# Nanobody swaps at the surface of a HicA toxin

The target is the type II toxin-antitoxin system HicA family toxin from Rubrivivax gelatinosus.

Target sequence: MSRHHTTLIRALFHDPPPHNLHWRDVEALLRHVGTSIEPISGARLRVTLNRAEDILHRPHGDEVDSQSVLHVRAFLGRAGVTPAAFEGTGDAAG

Starting nanobody, numbered sequentially: QVQLVESGGGLVQAGGSLRLSCAASGSISSFFRAGWYRQAPGKQRELVAAIFAGGNTDYADSVKGRFTLSRDNAKNTVYLQMNSLKPEDTAVYYCNVGLGRNYWGQGTQVTVSS

Predicted complex (target, then binder):
């Protein structure tokens, strides 16, 4: 896992939700951890990872609003992709 | 509760090879990450190699080109093929899986003599 992806996971789980995340980075993270992403129609994306499934919306701009952060966070949490899964893993040797 | 069983460690001369195995309870395809970490005496535990559910891999710079991580979903096992071993690879190697939190094996000693 790159430092960028670990940092993004921590940001996605931060309270309050950040306003400075970019969708291209979130999408890259989702693909990196193995999420199947299937366009349905319009901006809707069916995402699947492990047994978790959800419908996410690609934002019109590049920025991810706080409601979308919470939605992505909830999906990742159900899939077991959490900051706790990276604690003590040592990729911060950088 | 996740159980991990490691094997394949041992003593080997520099330049040699070892293959580590980690068998997991349950299906390894249900973990978002599976891999290996190592810890040498007096050092922090560090990533060696990880494989993600989609097949992406991540390697420490110090092992790239020498170590190859793979998995066999039918056997619920991940493997670490370690070639061109060096004395600085001497460590306890830990299997690790990620699902909600980290799970660790008990570790297997790898010792590379000069």
């Amino acid at each position: 896992m790159s430092r960028h992806h670990t940092t993004l996971i921590r940001a996605l789980f931060h309270d309050p939700p950040p306003h400075n995340l970019h969708w291209r980075d979130v999408e890259a993270l989702l693909r990196h951890v193995g999420t199947s992403i299937e366009p349905i129609s319009g901006a809707r994306l069916r995402v699947t990872l492990n047994r978790a499934e959800d419908i996410l919306h690609r934002p019109h701009g590049d920025e991810v609003d706080s409601q979308s952060v919470l939605h992505v966070r909830a999906f990742l949490g159900r899939a077991g992709v959490t900051p706790a899964a990276f604690e003590g893993t040592g990729d911060a040797a950088g | 509760q996740v159980q991990l069983v490691e094997s394949g460690g041992g003593l080997v001369q520099a330049g040699g090879s070892l293959r580590l195995s980690c068998a997991a309870s349950g299906s390894i395809s249900s973990f978002f990450r599976a891999g290996w970490y190592r810890q040498a005496p007096g050092k922090q535990r560090e990533l060696v190699a990880a494989i993600f559910a989609g097949g992406n891999t991540d390697y420490a710079d110090s092992v790239k080109g020498r170590f190859t991580l793979s998995r066999d979903n039918a056997k619920n096992t991940v493997y670490l093929q370690m070639n061109s071993l060096k004395p600085e690879d001497t460590a306890v190697y830990y299997c690790n899986v990620g699902l909600g939190r980290n799970y660790w094996g008990q570790g297997t000693q790898v010792t590379v003599s000069s």

All structures and effects here come from comparing computer predictions of the interface, not from measurements.

## Contacts across the three loops

Is there a binding penalty from F52H with N102Y, where binder F52 rests on target M1 and H32, and binder N102 hydrogen-bonds to the target backbone at A85 and E87? Yes, a penalty is predicted, so the starting design remains the baseline. The mutant has no reliable placement, and neither swap can be singled out.

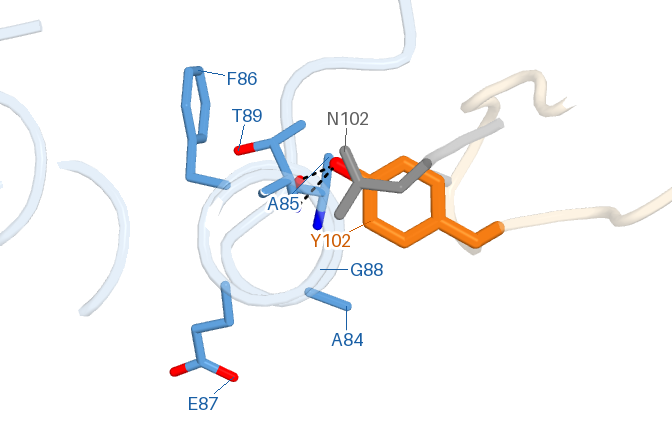
N102Y near target A85 and E87, with the old side chain gray, the new one orange and target residues blue. Dashes in these pictures mark polar contacts in a single prediction; the text counts only contacts that most of the models share.

Is F52M, replacing the ring against target M1 and H32, tolerated without loss of affinity? Yes, predicted affinity is about unchanged, and the baseline stays. Methionine keeps only the H32 contact, suggesting that a flexible nonpolar chain can do much of the ring's job.

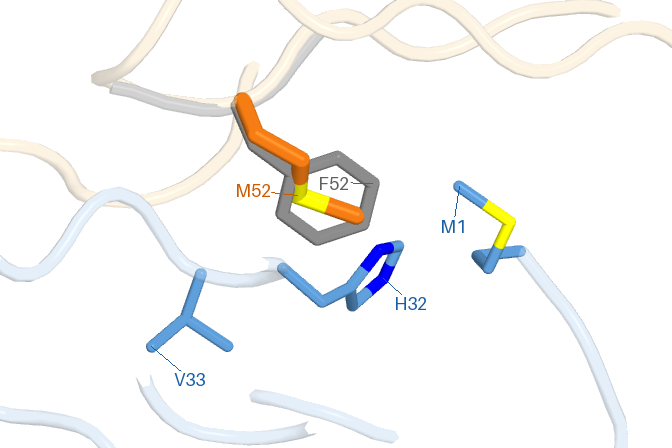
F52M beside target M1, H32 and V33.

Binder F32 lies against target G80, V81, A85 and F86, while binder D58 hydrogen-bonds to the backbone of target M1. Does F32Q with D58W do anything to binding? Yes, it weakens predicted binding. The pose is uncertain; lost nonpolar packing or a lost hydrogen bond could be responsible.

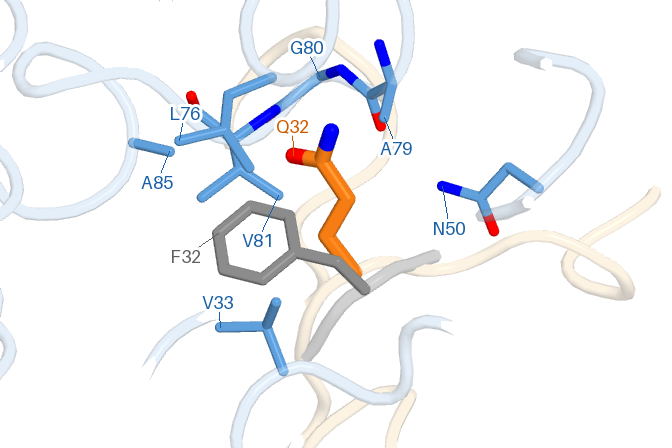
F32Q laid onto the earlier pose, near target G80, V81 and A85.

Any penalty from F32P with F52Y, changing the rings on the target's V81 patch and H32 respectively? Yes, modelled binding suffers, and no dependable pose emerges. Proline may distort the loop, though its effect cannot be separated from tyrosine's.

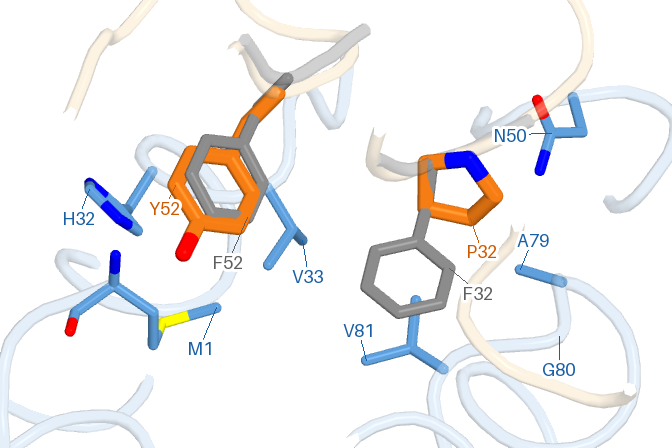
F32P and F52Y laid onto the earlier pose, near target H32, G80 and V81.

Is F32L alone tolerated against target G80, V81, A85 and F86? No, predicted affinity falls. The mutant cannot be placed with confidence, but since leucine is also nonpolar, shape probably matters here.

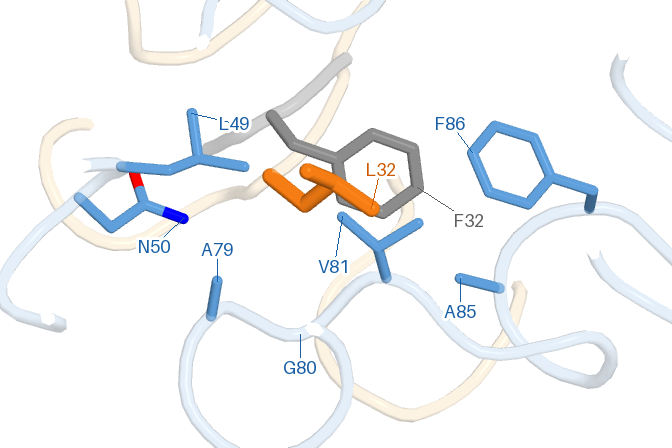
F32L among target G80, V81, A85 and F86.

Binder G54 grazes target V33 and G34, while binder N102 bonds to the target backbone at A85 and E87. Does G54I with N102S affect binding at all? Yes, binding is expected to weaken. With no trustworthy pose, crowding by isoleucine and serine's shorter reach are only possibilities.

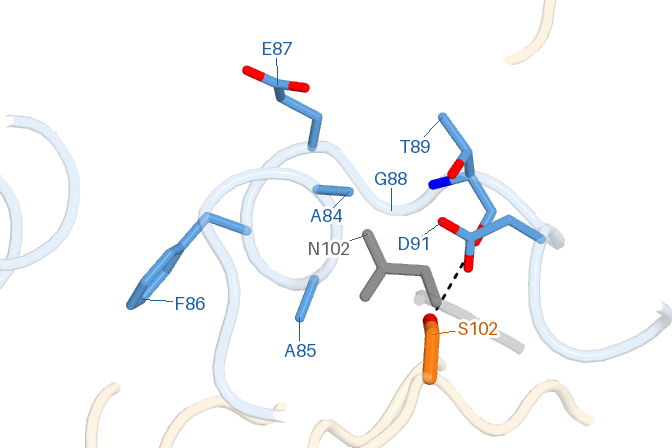
N102S near target A85, E87 and T89.

Does F32Y, adding a hydroxyl to the ring on the target's V81 patch, carry a penalty? It does in the prediction, which settles on no clear pose. A hydroxyl may be costly to bury on this largely nonpolar surface.

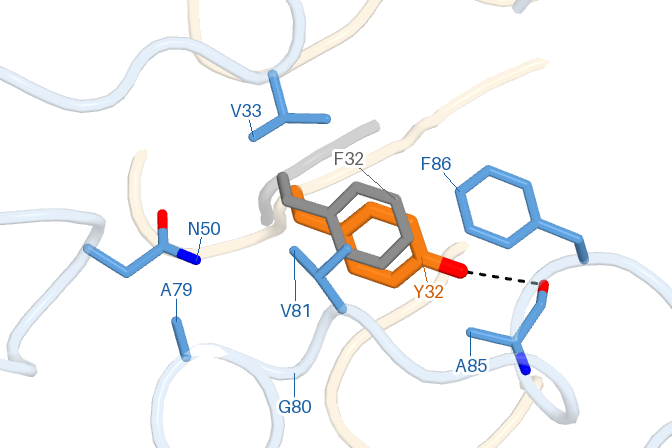
F32Y facing target G80, V81, A85 and F86.

Can the binder tolerate F32H on that same patch together with L99M, where leucine brushes target N50, A79 and G80? No, computed affinity drops. The placement is unreliable; histidine's polarity is a plausible cause, but methionine may contribute.

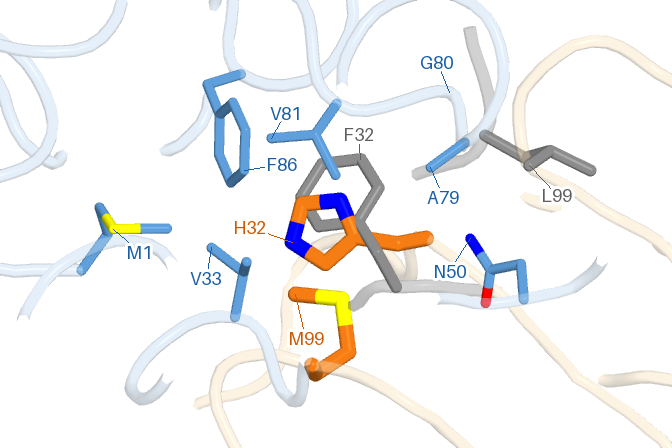
F32H and L99M near target N50, A79, G80 and V81.

Does R33I, removing a side chain that hydrogen-bonds to the backbone of target A85, do anything? Yes, it weakens modelled binding, leaving the starting design as the baseline. No firm pose results, perhaps because isoleucine's side chain cannot donate that bond.

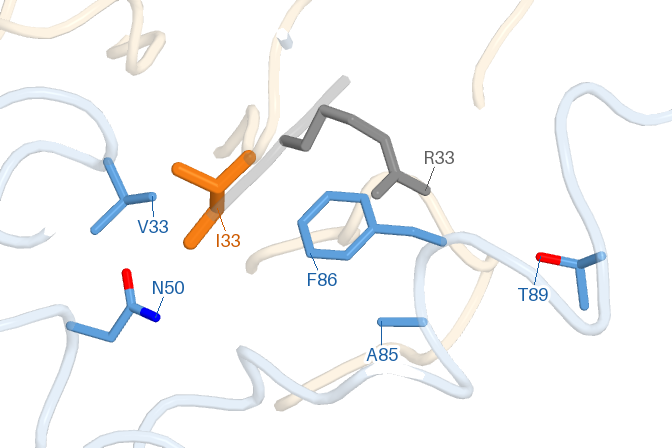
R33I near target A85 and F86.

## CDR3 and its CDR1 neighbors

Binder L99 skims target N50, A79 and G80, and binder G100 bonds through its backbone to target G80 and T82. Any penalty from L99F with G100K? None; the prediction is a bonus, and this mutant becomes the baseline. F99 packs against target A79 and G80, while K100 keeps both hydrogen bonds and adds packing on G80. Fuller coverage of this small-residue surface probably helps, though the swaps' shares are unknown.

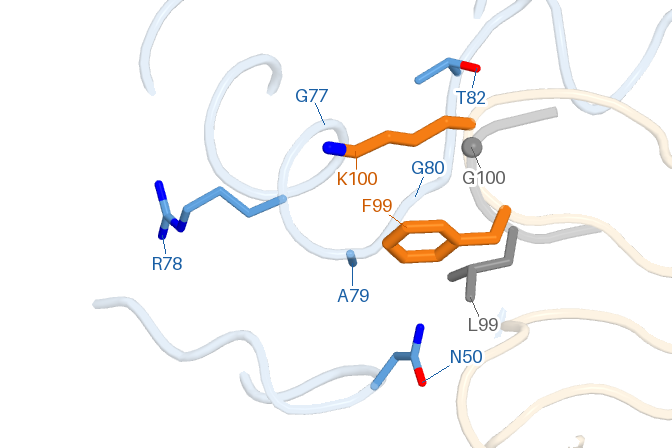
L99F and G100K beside target A79, G80 and T82.

Is G98A tolerated, at a glycine with no steady target contact? Yes, and predicted affinity even improves, so it joins the baseline. The new methyl only just reaches target A85. It may fill a small gap or steady the loop, since alanine allows fewer backbone shapes than glycine.

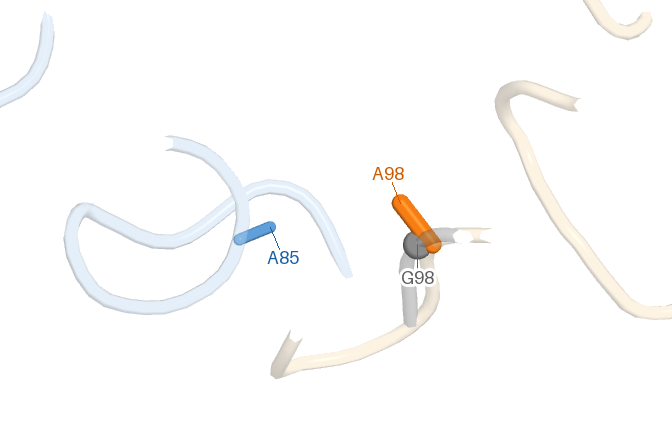
G98A beside target A85.

Binder R33 bonds to the backbone of target A85, while binder A34 makes no lasting contact. Does R33K with A34T do anything to binding? Yes, it strengthens predicted binding, and both swaps carry forward. K33 bonds to the target backbone at both A85 and F86, and T34 still has no steady partner.

The pose also shifts: binder Y37 moves from target T89 to G88, binder L47 meets target M1, and binder N102 leaves target A85. The gain may come from this reseating as much as from any one bond.

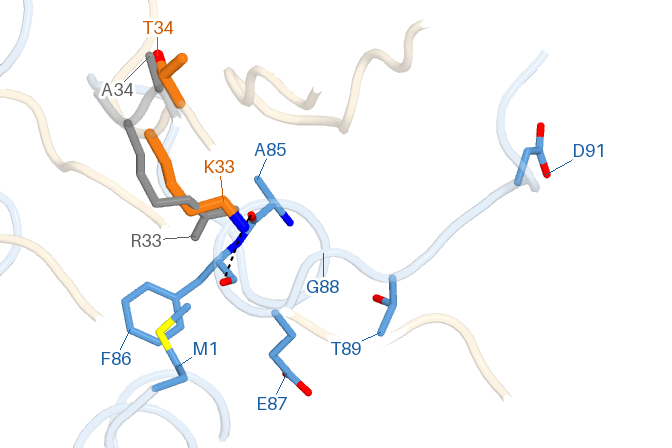
R33K and A34T near target A85, F86 and G88.

Any penalty from the reversions K33R and F99L, where lysine bonds to target A85 and F86 and phenylalanine covers target A79 and G80? Yes, a large predicted one. Arginine keeps both bonds, but leucine loses A79, and binder Y94 parts from target A93. Reduced packing may contribute, although these modest changes do not fully explain the drop.

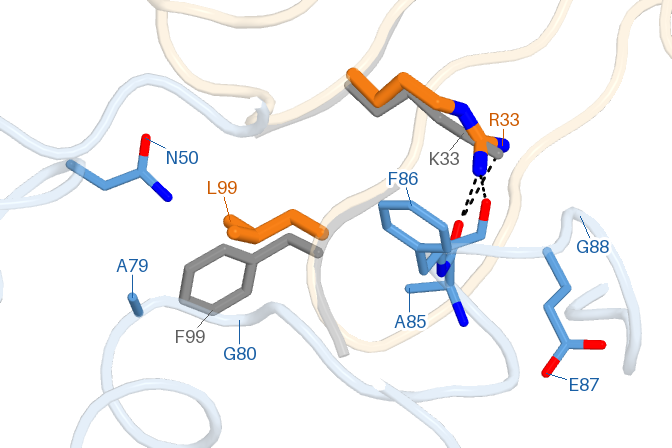
K33R and F99L near target A79, G80, A85 and F86.

Is A98V tolerated, now that the alanine sits against target A85? No, modelled affinity falls sharply, and the baseline stands. There is no convincing pose; a space that suits one methyl is probably too tight for branched valine.

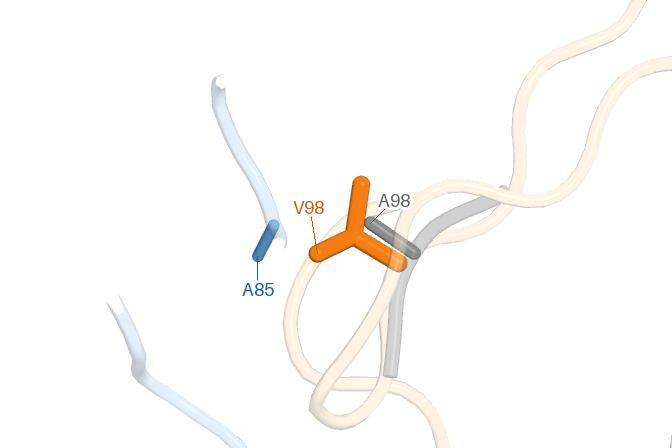
A98V next to target A85.

## The rim and the aromatic contacts

Binder S29 lightly touches target N50, while binder D58 rests on target M1 and hydrogen-bonds to target H32. Does S29T with D58N change binding at all? Not really; the prediction is neutral, and neither is kept. T29 grazes target N50 and R51, and N58 only brushes its former partners. Binder A53 gains packing on target N50 as several framework contacts disappear, so the aspartate's bond appears dispensable or compensated.

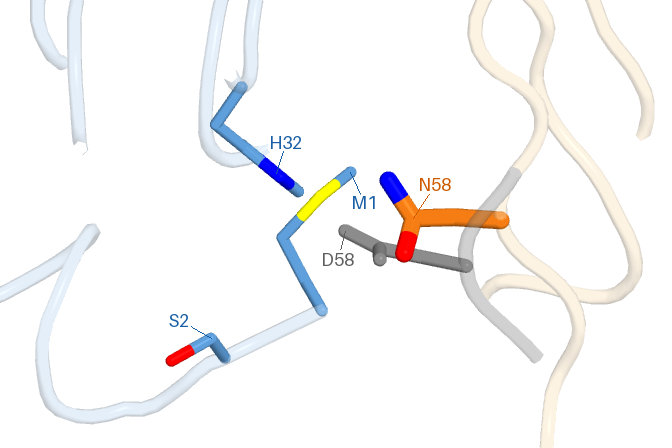
D58N near target M1, S2 and H32.

Any penalty from F32D with K100V, replacing the ring on the target's V81 patch and the lysine at target G80 and T82? Yes, a heavy one is predicted. The binder adopts a different pose, with D32 touching target I55 and forming a salt bridge to target R44, and the V100 backbone bonding to target H57. A charge likely suits the original patch poorly, and a salt bridge elsewhere need not repay the loss.

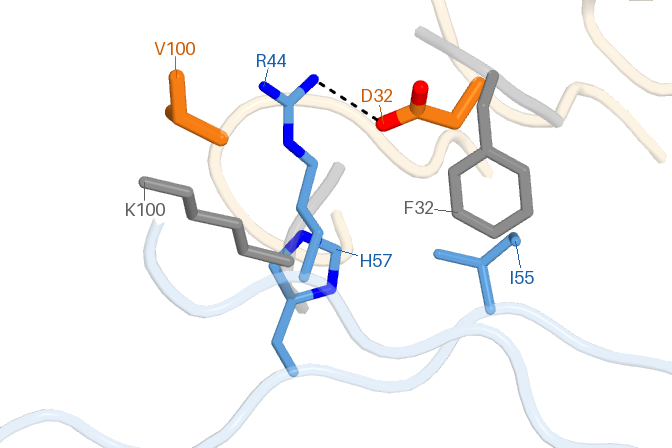
F32D and K100V near target R44, I55 and H57, with the old binder laid onto the new pose.

Binder F52 now contacts target H32, V33 and F86, and binder F99 covers target A79 and G80. Is F52Y with F99I tolerated? No, computed affinity is lost. Tyrosine keeps the same partners, whereas isoleucine loses A79, as leucine did. That hints at a preference for a ring at binder position 99, though the hydroxyl on Y52 could also cost something.

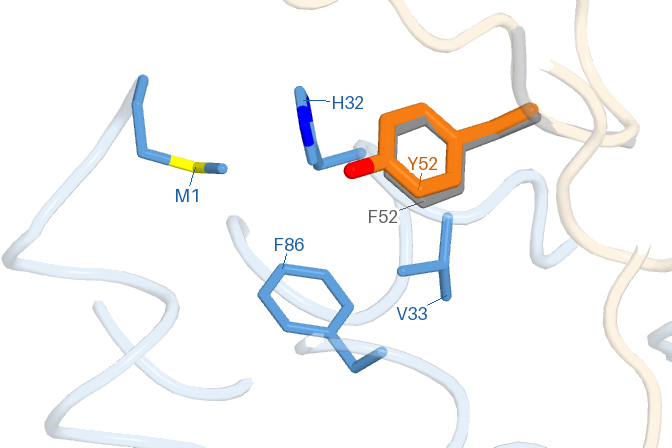
F52Y against target H32, V33 and F86.

Does F99Y alone, altering the ring over target A79 and G80, do anything? Not really; predicted binding is similar, and the baseline keeps phenylalanine. Tyrosine retains both contacts and bonds to the backbone of target R78, perhaps merely replacing a bond to water. Binder Y94 loses target A93 here too, so that contact seems minor.

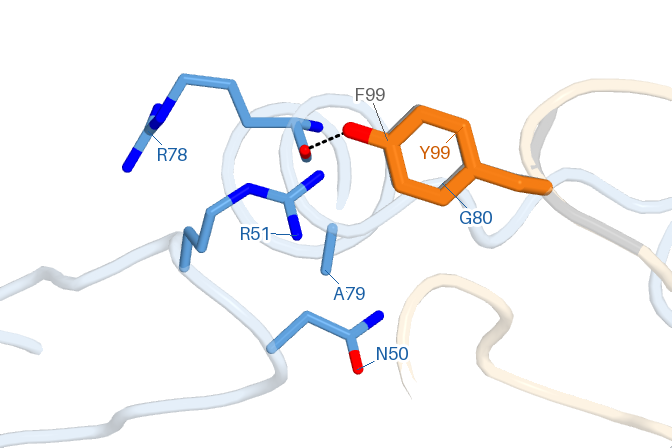
F99Y beside target R78, A79 and G80.

Any penalty from F32I, where the ring meets target G80, V81, A85 and F86? None is predicted, and no bonus either, so the baseline holds. Isoleucine keeps all but F86, while binder Y37 loses its bond to target G88. Leucine's earlier setback may reflect its different shape or less support from the rest of the starting interface.

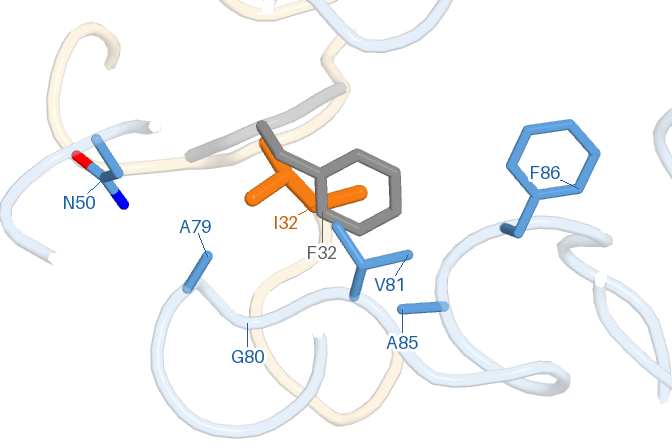
F32I among target G80, V81, A85 and F86.

## The whole interface

The best design carries R33K, A34T, G98A, L99F and G100K. It is predicted to bind far better than the start, with moderate confidence in the modelled interface.

Its sequence: QVQLVESGGGLVQAGGSLRLSCAASGSISSFFKTGWYRQAPGKQRELVAAIFAGGNTDYADSVKGRFTLSRDNAKNTVYLQMNSLKPEDTAVYYCNVAFKRNYWGQGTQVTVSS

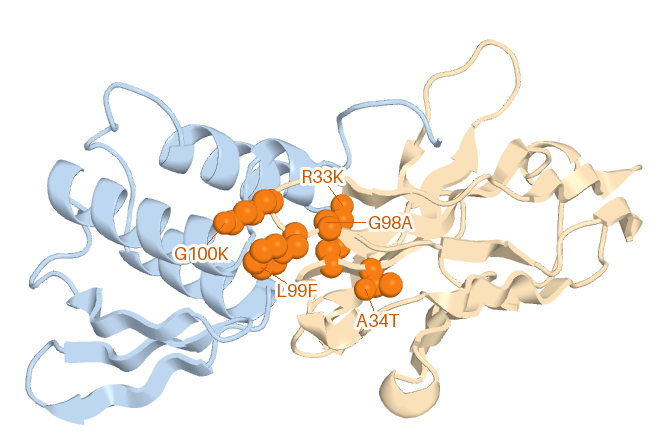
The final complex, with the target pale blue, the binder pale orange and side chains that differ from the start as orange spheres.

What does this target want from a binder? The predictions favor nonpolar packing and hydrogen bonds to the target backbone along A79 to G88. On the binder, that means phenylalanine at 32 (or isoleucine in the improved design), a small alanine at 98 and an aromatic ring at 99. Position 33 appears to need a hydrogen-bond donor, with K33 alongside T34 faring best, while K100 holds target G80 and T82 through its backbone. Binder F52 covers the neighboring surface at target H32, V33 and F86.

The predictions argue against tyrosine at binder position 32, and against leucine there in the starting design, as well as isoleucine at 33 and valine at 98. Other polar residues, a charge or proline at 32, and leucine or isoleucine at 99 also look unfavorable, though that evidence comes only from paired swaps.